# Mutating a minibinder against acetoin dehydrogenase E2

The target is a sequence from the bacterial acetoin dehydrogenase E2 subunit, dihydrolipoyllysine-residue acetyltransferase: MSCEFQRQHLAITVRGTEIEVAAIHRTGTREPIVFLHGFGSTKEDYADIVRHAAFNDRPFLAYDAPGCGETRCNDLKKISIPLLVDTALAMIDKLGFARFHLVGHSMGGSPR

The starting minibinder is: DDLEDLVEFDVIVFVEPNGKVTFRLREEDLTEEIRRRVEKLVEEFPSIRSYRWEGNRIVIQFPEASSREERMRFRGISIEIFFRALEILESR

The two are predicted to dock like this:
């Protein structure tokens, strides 16, 4: 049960843009982890990882960035790094994370 | 922390309440050019008091935040650096 998590759509407005964010998250007392997926990916990259024993009772947040996956954004022309930053800040604030770790992957990995 | 054992993550950021923020990159990604690009990125932000390398980690220091608004601003800078560091790694 400590490896279970919630799936939820959360409404935010950032920089005048309305976003219905598709998120997976878990609460708890340990320092939380925020997973920020790379371009071309979704929050589902992290769904199996958070079930591993290393993450037992670990709070976390992963969500689909605006323009990705199940997240709905009413103005895709506004997607930019500043929008992504403010989205992350809004989601972290909404979940009440006071201190946290951020983790993520680059899209596509190393070119060969 | 147990996150460091998950070597598949390209960037891990440790955000501490005293204004210390540590960005761990993978050792195999840290060429001299990548180090310089990350340094230039960090140097874009006057709110950052100082930075140093500890191996594959760049440790940055903000002033201790005096308000919620200042804390949120420093967090925003850290998240921006995270996203832009990922862009640097994608373009390598």
């Amino acid at each position: 049960m400590s490896c279970e998590f919630q799936r939820q759509h959360l409404a935010i407005t950032v920089r005048g843009t309305e976003i219905e964010v598709a998120a997976i998250h878990r609460t708890g007392t340990r320092e939380p982890i925020v997973f920020l997926h790379g371009f071309g990916s979704t929050k589902e990259d992290y769904a199996d990882i958070v079930r591993h024993a290393a993450f037992n009772d670990r709070p976390f947040l992963a969500y689909d960035a605006p323009g990705c996956g199940e997240t709905r954004c009413n103005d895709l022309k506004k997607i930019s790094i500043p929008l992504l930053v403010d989205t992350a800040l809004a989601m972290i604030d909404k979940l009440g994370f006071a201190r946290f770790h951020l983790v993520g992957h680059s899209m596509g990995g190393s070119p060969r | 922390d147990d996150l460091e054992d998950l070597v598949e993550f390209d960037v891990i950021v440790f955000v501490e309440p005293n204004g210390k923020v540590t960005f761990r990159l993978r050792e195999e990604d840290l060429t001299e050019e990548i180090r310089r690009r990350v340094e230039k990125l960090v140097e874009e932000f006057p709110s950052i008091r100082s930075y140093r390398w500890e191996g594959n980690r760049i440790v940055i220091q903000f002033p201790e935040a005096s308000s919620r608004e200042e804390r949120m601003r420093f967090r925003g800078i850290s998240i921006e650096i995270f996203f832009r560091a990922l862009e640097i790694l994608e373009s390598r």

Every structure and every verdict on binding here comes from computation, not measurement.

## V13->W

V13, in the binder's first strand, rests against the target's L102 and shares a backbone hydrogen bond with it. Does the V13->W candidate hold the target more tightly?

Seemingly not; its predicted grip stays similar, and the mutation is left behind. Tryptophan loses both links to L102 and only grazes the target's H101. Meanwhile the binder's R75 and F82 pick up the target's L89 and L102, respectively, which may offset the loss.

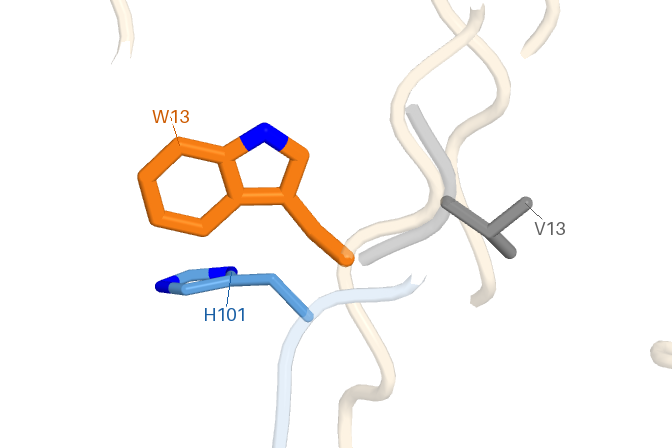
V13->W near the target's H101, with the old binder overlaid on the new pose, the old side chain gray, the new one orange and target residues blue. In every panel, a dashed line is a polar contact in that particular model; a bond that most other predictions lack is treated as absent in the text.

## F83->Y

F83, in the binder's second helix, lies against the target's L36, L84 and V85. Is binding gained or reduced with F83->Y?

Predicted binding gains greatly, and this candidate becomes the parent sequence. Tyrosine keeps L36 and L84 but gives up V85. Its ring still suits the leucines, but no hydrogen bond appears for the added hydroxyl, so the contacts leave the size of the gain unexplained.

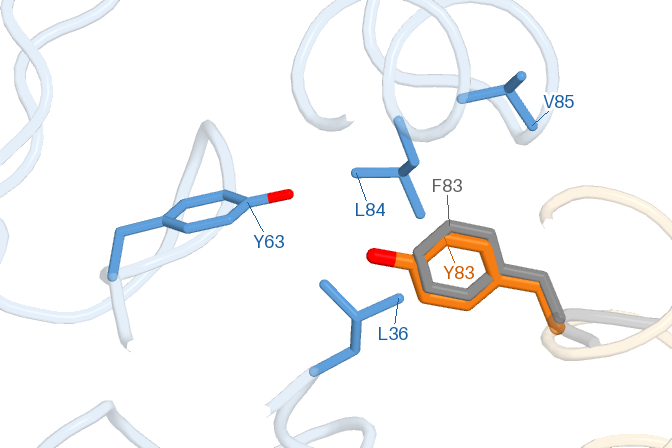
F83->Y among the target's L36, Y63, L84 and V85.

## V15->A

In the new parent sequence, V15 of the binder's first strand only brushes the target's E31 and F100. Does V15->A weaken or strengthen the association?

It weakens it sharply in the prediction, so valine stays. The binder adopts another pose, with A15 against the target's H105 and bonded backbone to backbone with S106. Valine favors strand structure more than alanine does, so it may help keep this strand aligned with the target.

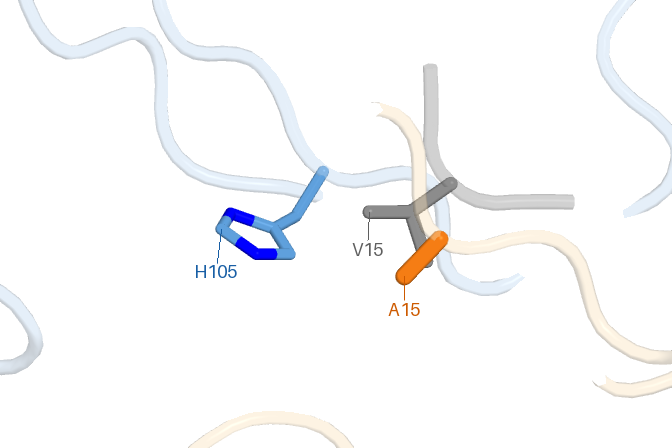
V15->A near the target's H105, with the old binder overlaid on the new pose.

## R68->V

R68, in the binder's second helix, forms a salt bridge with the target's D93. Would you keep R68->V or drop it?

Drop it; predicted binding suffers badly. Valine finds no lasting contact with the target, and the binder sits in a different pose. A short, neutral side chain cannot pair with aspartate, and the lost bridge plausibly helps to position the helix.

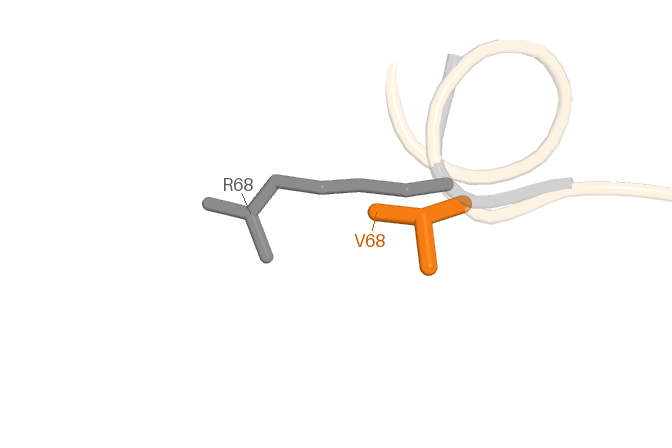
R68->V, with the old binder overlaid on the new pose and no target residue near enough to draw.

## I12->L

I12, in the binder's first strand, leans on the target's V103. Which binds more strongly, the I12->L candidate or the parent sequence?

The parent sequence is predicted to be far stronger and is retained. Leucine meets the target's L102 instead, in a different overall pose. The two side chains are the same size but branch at different carbons, so leucine's forked end may fit poorly where the strands meet.

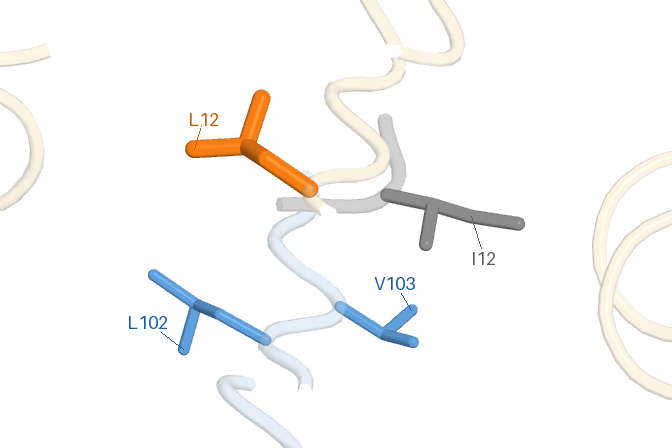
I12->L beside the target's L102 and V103.

## V13->I

The binder's V13 still has its side-chain contact and backbone hydrogen bond with the target's L102. Does V13->I give a tighter hold?

Seemingly not; the modelled grip loosens, and valine remains. Isoleucine preserves both interactions, so the contacts do not explain the decline. Nor is size alone a convincing cause, since the much larger tryptophan is tolerated here.

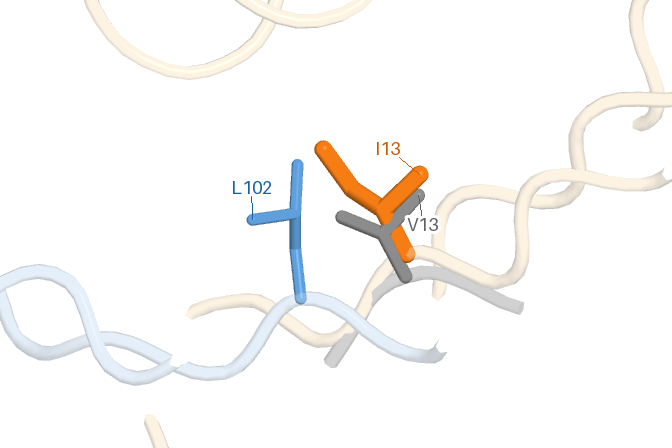
V13->I next to the target's L102.

## V15->P

The binder's V15 makes only light contact with the target's E31 and F100. Does V15->P gain binding or reduce it?

It reduces predicted binding severely and is discarded. The pose changes, leaving proline without a stable partner on the target. Proline lacks a backbone NH and fits poorly within strands. Together with the alanine result, this suggests that valine matters more for strand geometry than for its own contacts.

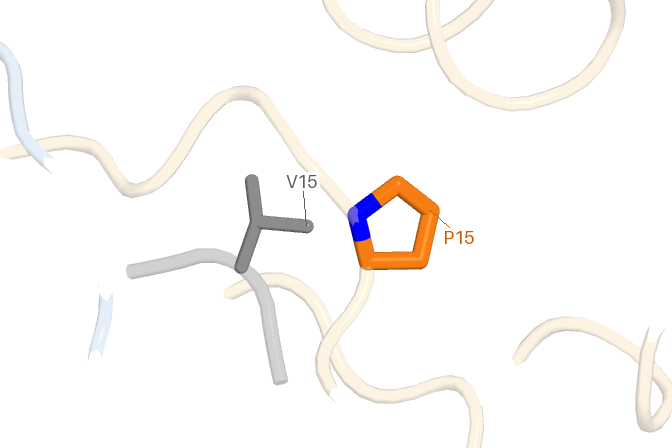
V15->P, with the old binder overlaid on the new pose and no target residue within drawing range.

## E90->A

E90, near the end of the binder's second helix, touches the target's S106 and M107 and hydrogen-bonds to the M107 backbone. Does E90->A weaken or strengthen the association?

It strengthens the predicted association, and the candidate becomes the parent sequence. Alanine merely skims S106, and the hydrogen bond is gone. That bond may not repay the cost of drawing a charged group out of water, and alanine also suits a helix well.

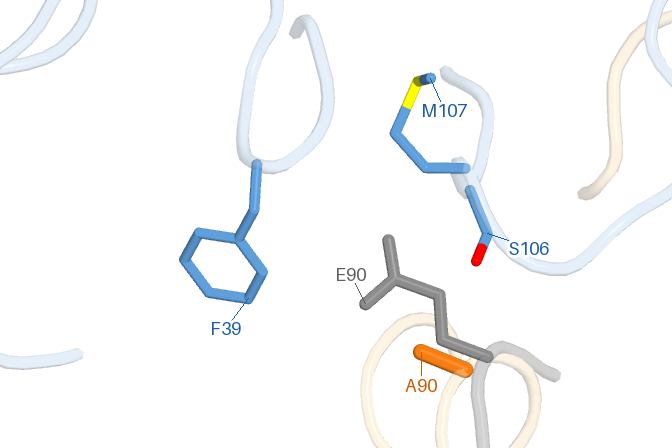
E90->A with the target's F39, S106 and M107.

## R75->I

R75, in the binder's second helix, lies against the target's F100 and donates a hydrogen bond to the backbone of A98. Is R75->I one to keep or to drop?

Keep it; computed binding improves, making this the parent sequence. Isoleucine loses the hydrogen bond but contacts both L89 and F100, a nonpolar patch that probably prefers a hydrocarbon to a charge.

Other contacts move too. The binder's E8 gains a backbone hydrogen bond to the target's H105, and its F14 reaches E31 and R99, while its F9 leaves the target's Y46 and I49.

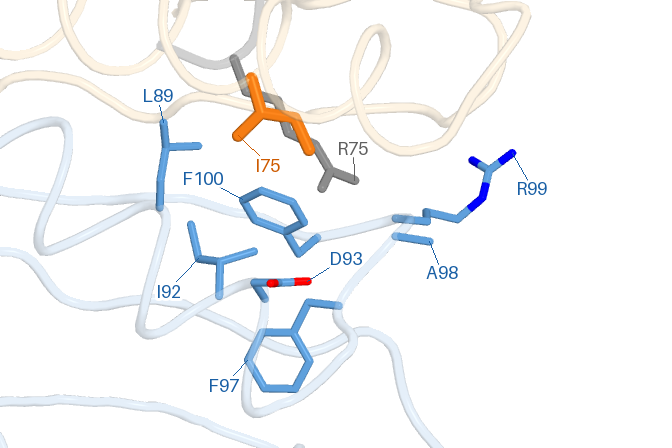
R75->I amid target residues including L89, I92, A98 and F100.

## F14->L

F14, in the binder's first strand, now spreads across the target's E31, R99, F100 and H101. How does F14->L rank against the parent sequence?

They look equivalent in predicted strength, so phenylalanine stays. Leucine retains R99 and H101 and gives up the other two. A medium-sized nonpolar side chain appears to be enough here.

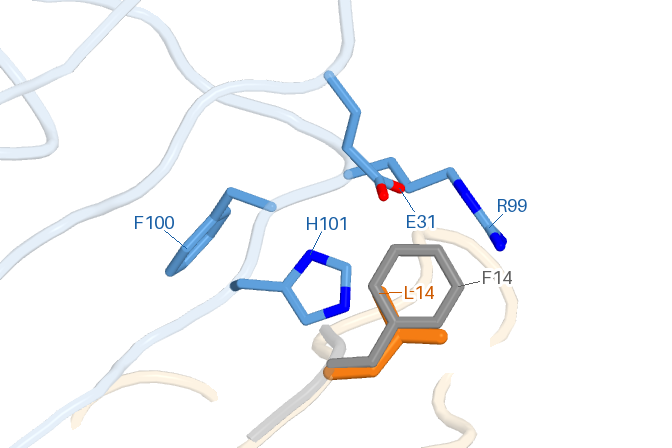
F14->L facing the target's E31, R99, F100 and H101.

## F82->Y

F82, in the binder's second helix, nestles against the target's L36, L102, V103 and G104. Does the F82->Y candidate grip more tightly?

Seemingly not; its predicted hold is looser, and it is set aside. Tyrosine hydrogen-bonds to the backbones of the target's L36 and H105 and still touches G104, but leaves L102 and V103. The pose shifts, and the binder's E8 loses its hydrogen bond to H105.

Satisfying the hydroxyl may pull the ring away from its nonpolar seat. The same substitution thus has opposite predicted effects at neighboring binder positions 82 and 83.

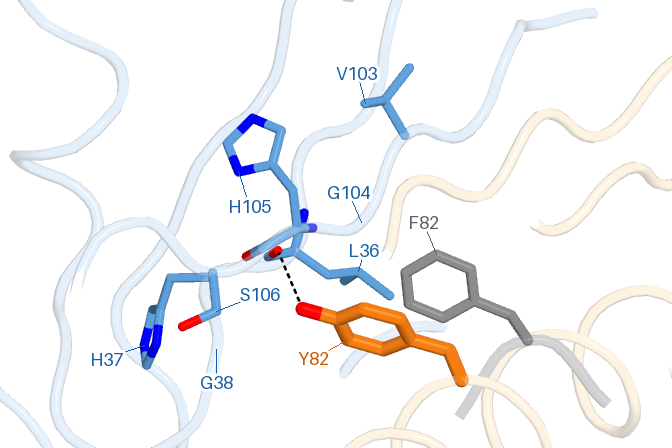
F82->Y among target residues including L36, V103, G104 and H105.

## I79->V

I79, in the binder's second helix, contacts the target's V85, A88, L89 and L102. Is binding gained or reduced with I79->V?

Neither; predicted binding is essentially unchanged, and isoleucine is kept. Valine reaches only V85, while the binder's F9 regains the target's Y46 and its L6 loses A54. A branched nonpolar residue seems adequate even with a shorter reach.

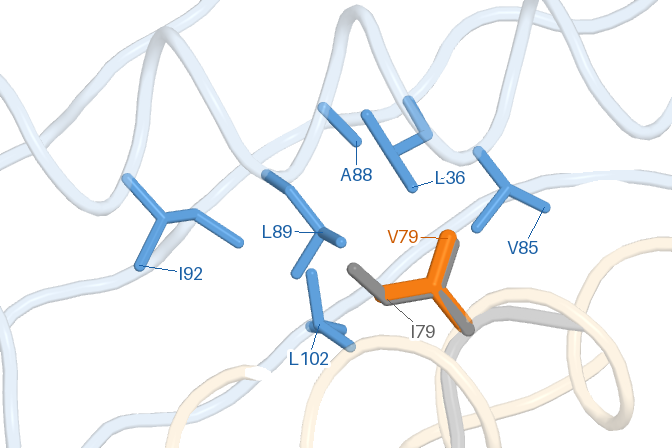
I79->V near target residues including V85, A88, L89 and L102.

## E16->Y

E16, in the binder's first strand, lies alongside the target's R99 and forms a salt bridge with it. Does E16->Y weaken or strengthen the association?

It weakens it greatly in the model and is not adopted. Tyrosine makes no persistent target contact. The binder's F14 also loses the target's E31 and R99, and its L3 loses H101, although its R71 gains a hydrogen bond to the A98 backbone. The charge pair probably secures this end of the strand.

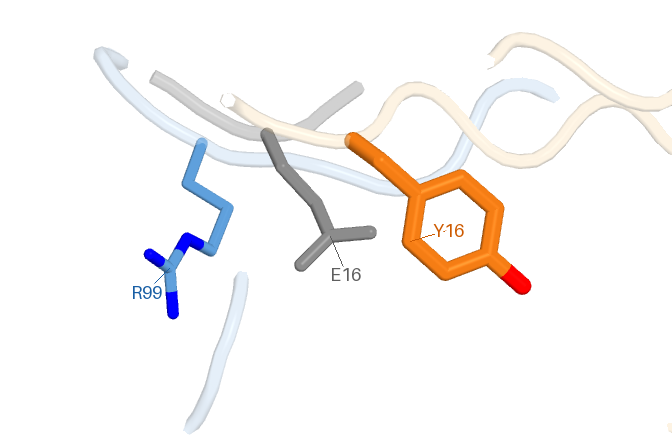
E16->Y beside the target's R99.

## R84->P

R84, in the binder's second helix, only grazes the target's I81. Would you keep or drop R84->P?

Either would do; predicted binding hardly shifts, so the parent sequence stands. Proline has no regular target contact. The binder's E80 gains the target's V85, while its E87 loses I81 and its F9 loses G104. Arginine seems to contribute little, though proline can disrupt a helix, and this result does not establish that the fold would be as stable.

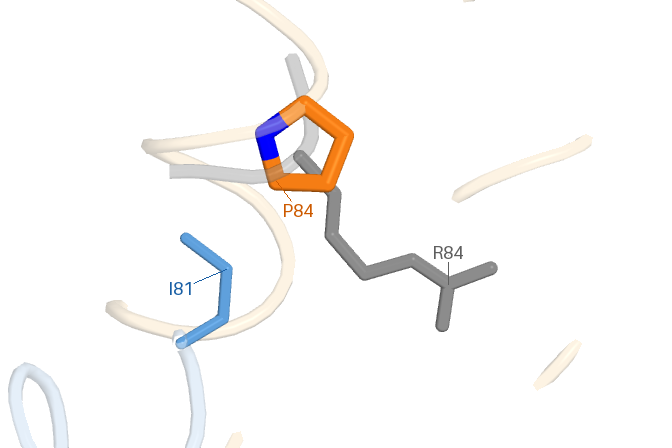
R84->P near the target's I81.

## D2->V

D2, in the binder's opening loop, has no lasting target contact in the current parent sequence. Which binds more strongly, that sequence or the D2->V candidate?

Neither; the predictions are about level, and aspartate stays. Valine is just as detached, which likely explains why removing the charge matters so little. Elsewhere, the binder's F9 picks up the target's Y46 and its L6 leaves A54.

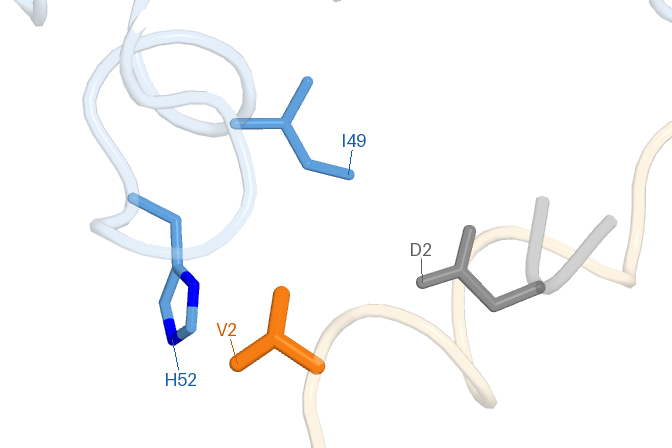
D2->V near the target's I49 and H52, with the old binder overlaid on the new pose.

## I12->A

The binder's I12 still rests on the target's V103. Does the I12->A candidate hold on more tightly?

Seemingly yes; its predicted grip improves, and the mutation is kept. Alanine only brushes the target's L102 and V103. The binder's opening loop rearranges: D2 settles against the target's H101 with a backbone hydrogen bond, despite nearing the like-charged E31. The binder's L3 loses the target's I33 and F55, and its L6 loses A54.

Given leucine's poor showing in an earlier parent sequence, space at position 12 may be tight, with a small side chain letting the binder settle more comfortably.

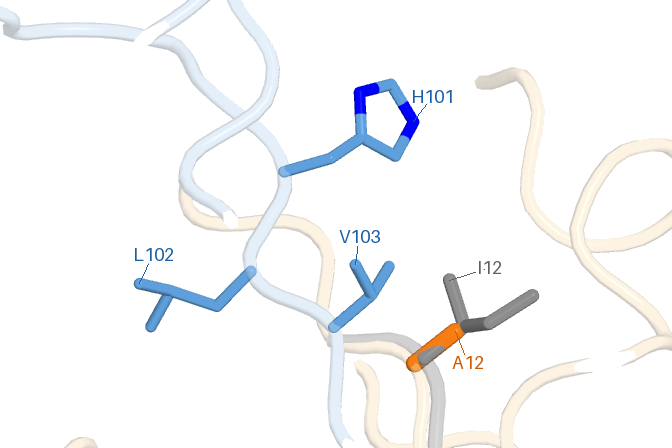
I12->A alongside the target's H101, L102 and V103.

## The resulting design

The best design combines F83->Y, E90->A, R75->I and I12->A: DDLEDLVEFDVAVFVEPNGKVTFRLREEDLTEEIRRRVEKLVEEFPSIRSYRWEGNRIVIQFPEASSREERMRFIGISIEIFYRALEILASR

Its modelled interface is confident, and it is predicted to bind far better than the starting design.

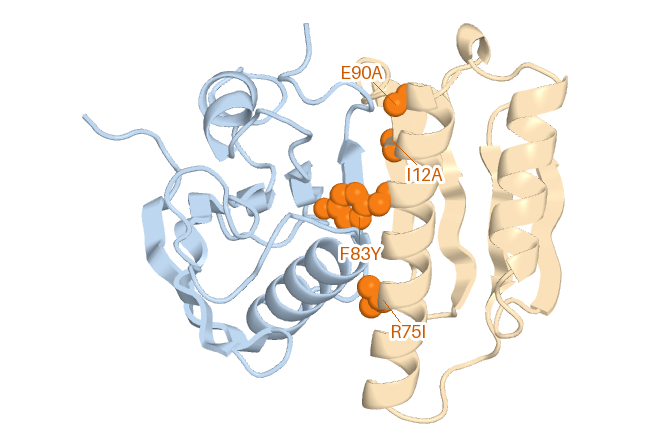
The final complex, with the target pale blue, the binder pale orange and the side chains that differ from the start as orange spheres.

## What this target wants

The predictions favor a binder strand paired with the target's F100 to G104 stretch, through backbone hydrogen bonds from binder positions 10, 11, 13 and 15. Along it, they favor small alanine at 12, valine at 13 and 15, and phenylalanine or leucine at 14.

On the binder's second helix, they favor branched nonpolar residues at 75 and 79, facing the target's V85, L89 and F100. Phenylalanine at 82 and tyrosine at 83 cover the area around the target's L36, and alanine is preferred to glutamate at 90. Two salt bridges appear worth preserving: binder E16 with target R99, and binder R68 with target D93.

The predictions argue against removing either bridge, and against leucine at binder position 12, isoleucine at 13, alanine or proline at 15, and tyrosine at 82. An extra hydrogen bond is no assurance of better predicted binding: the mutations at 75 and 90 each give one up and come out ahead.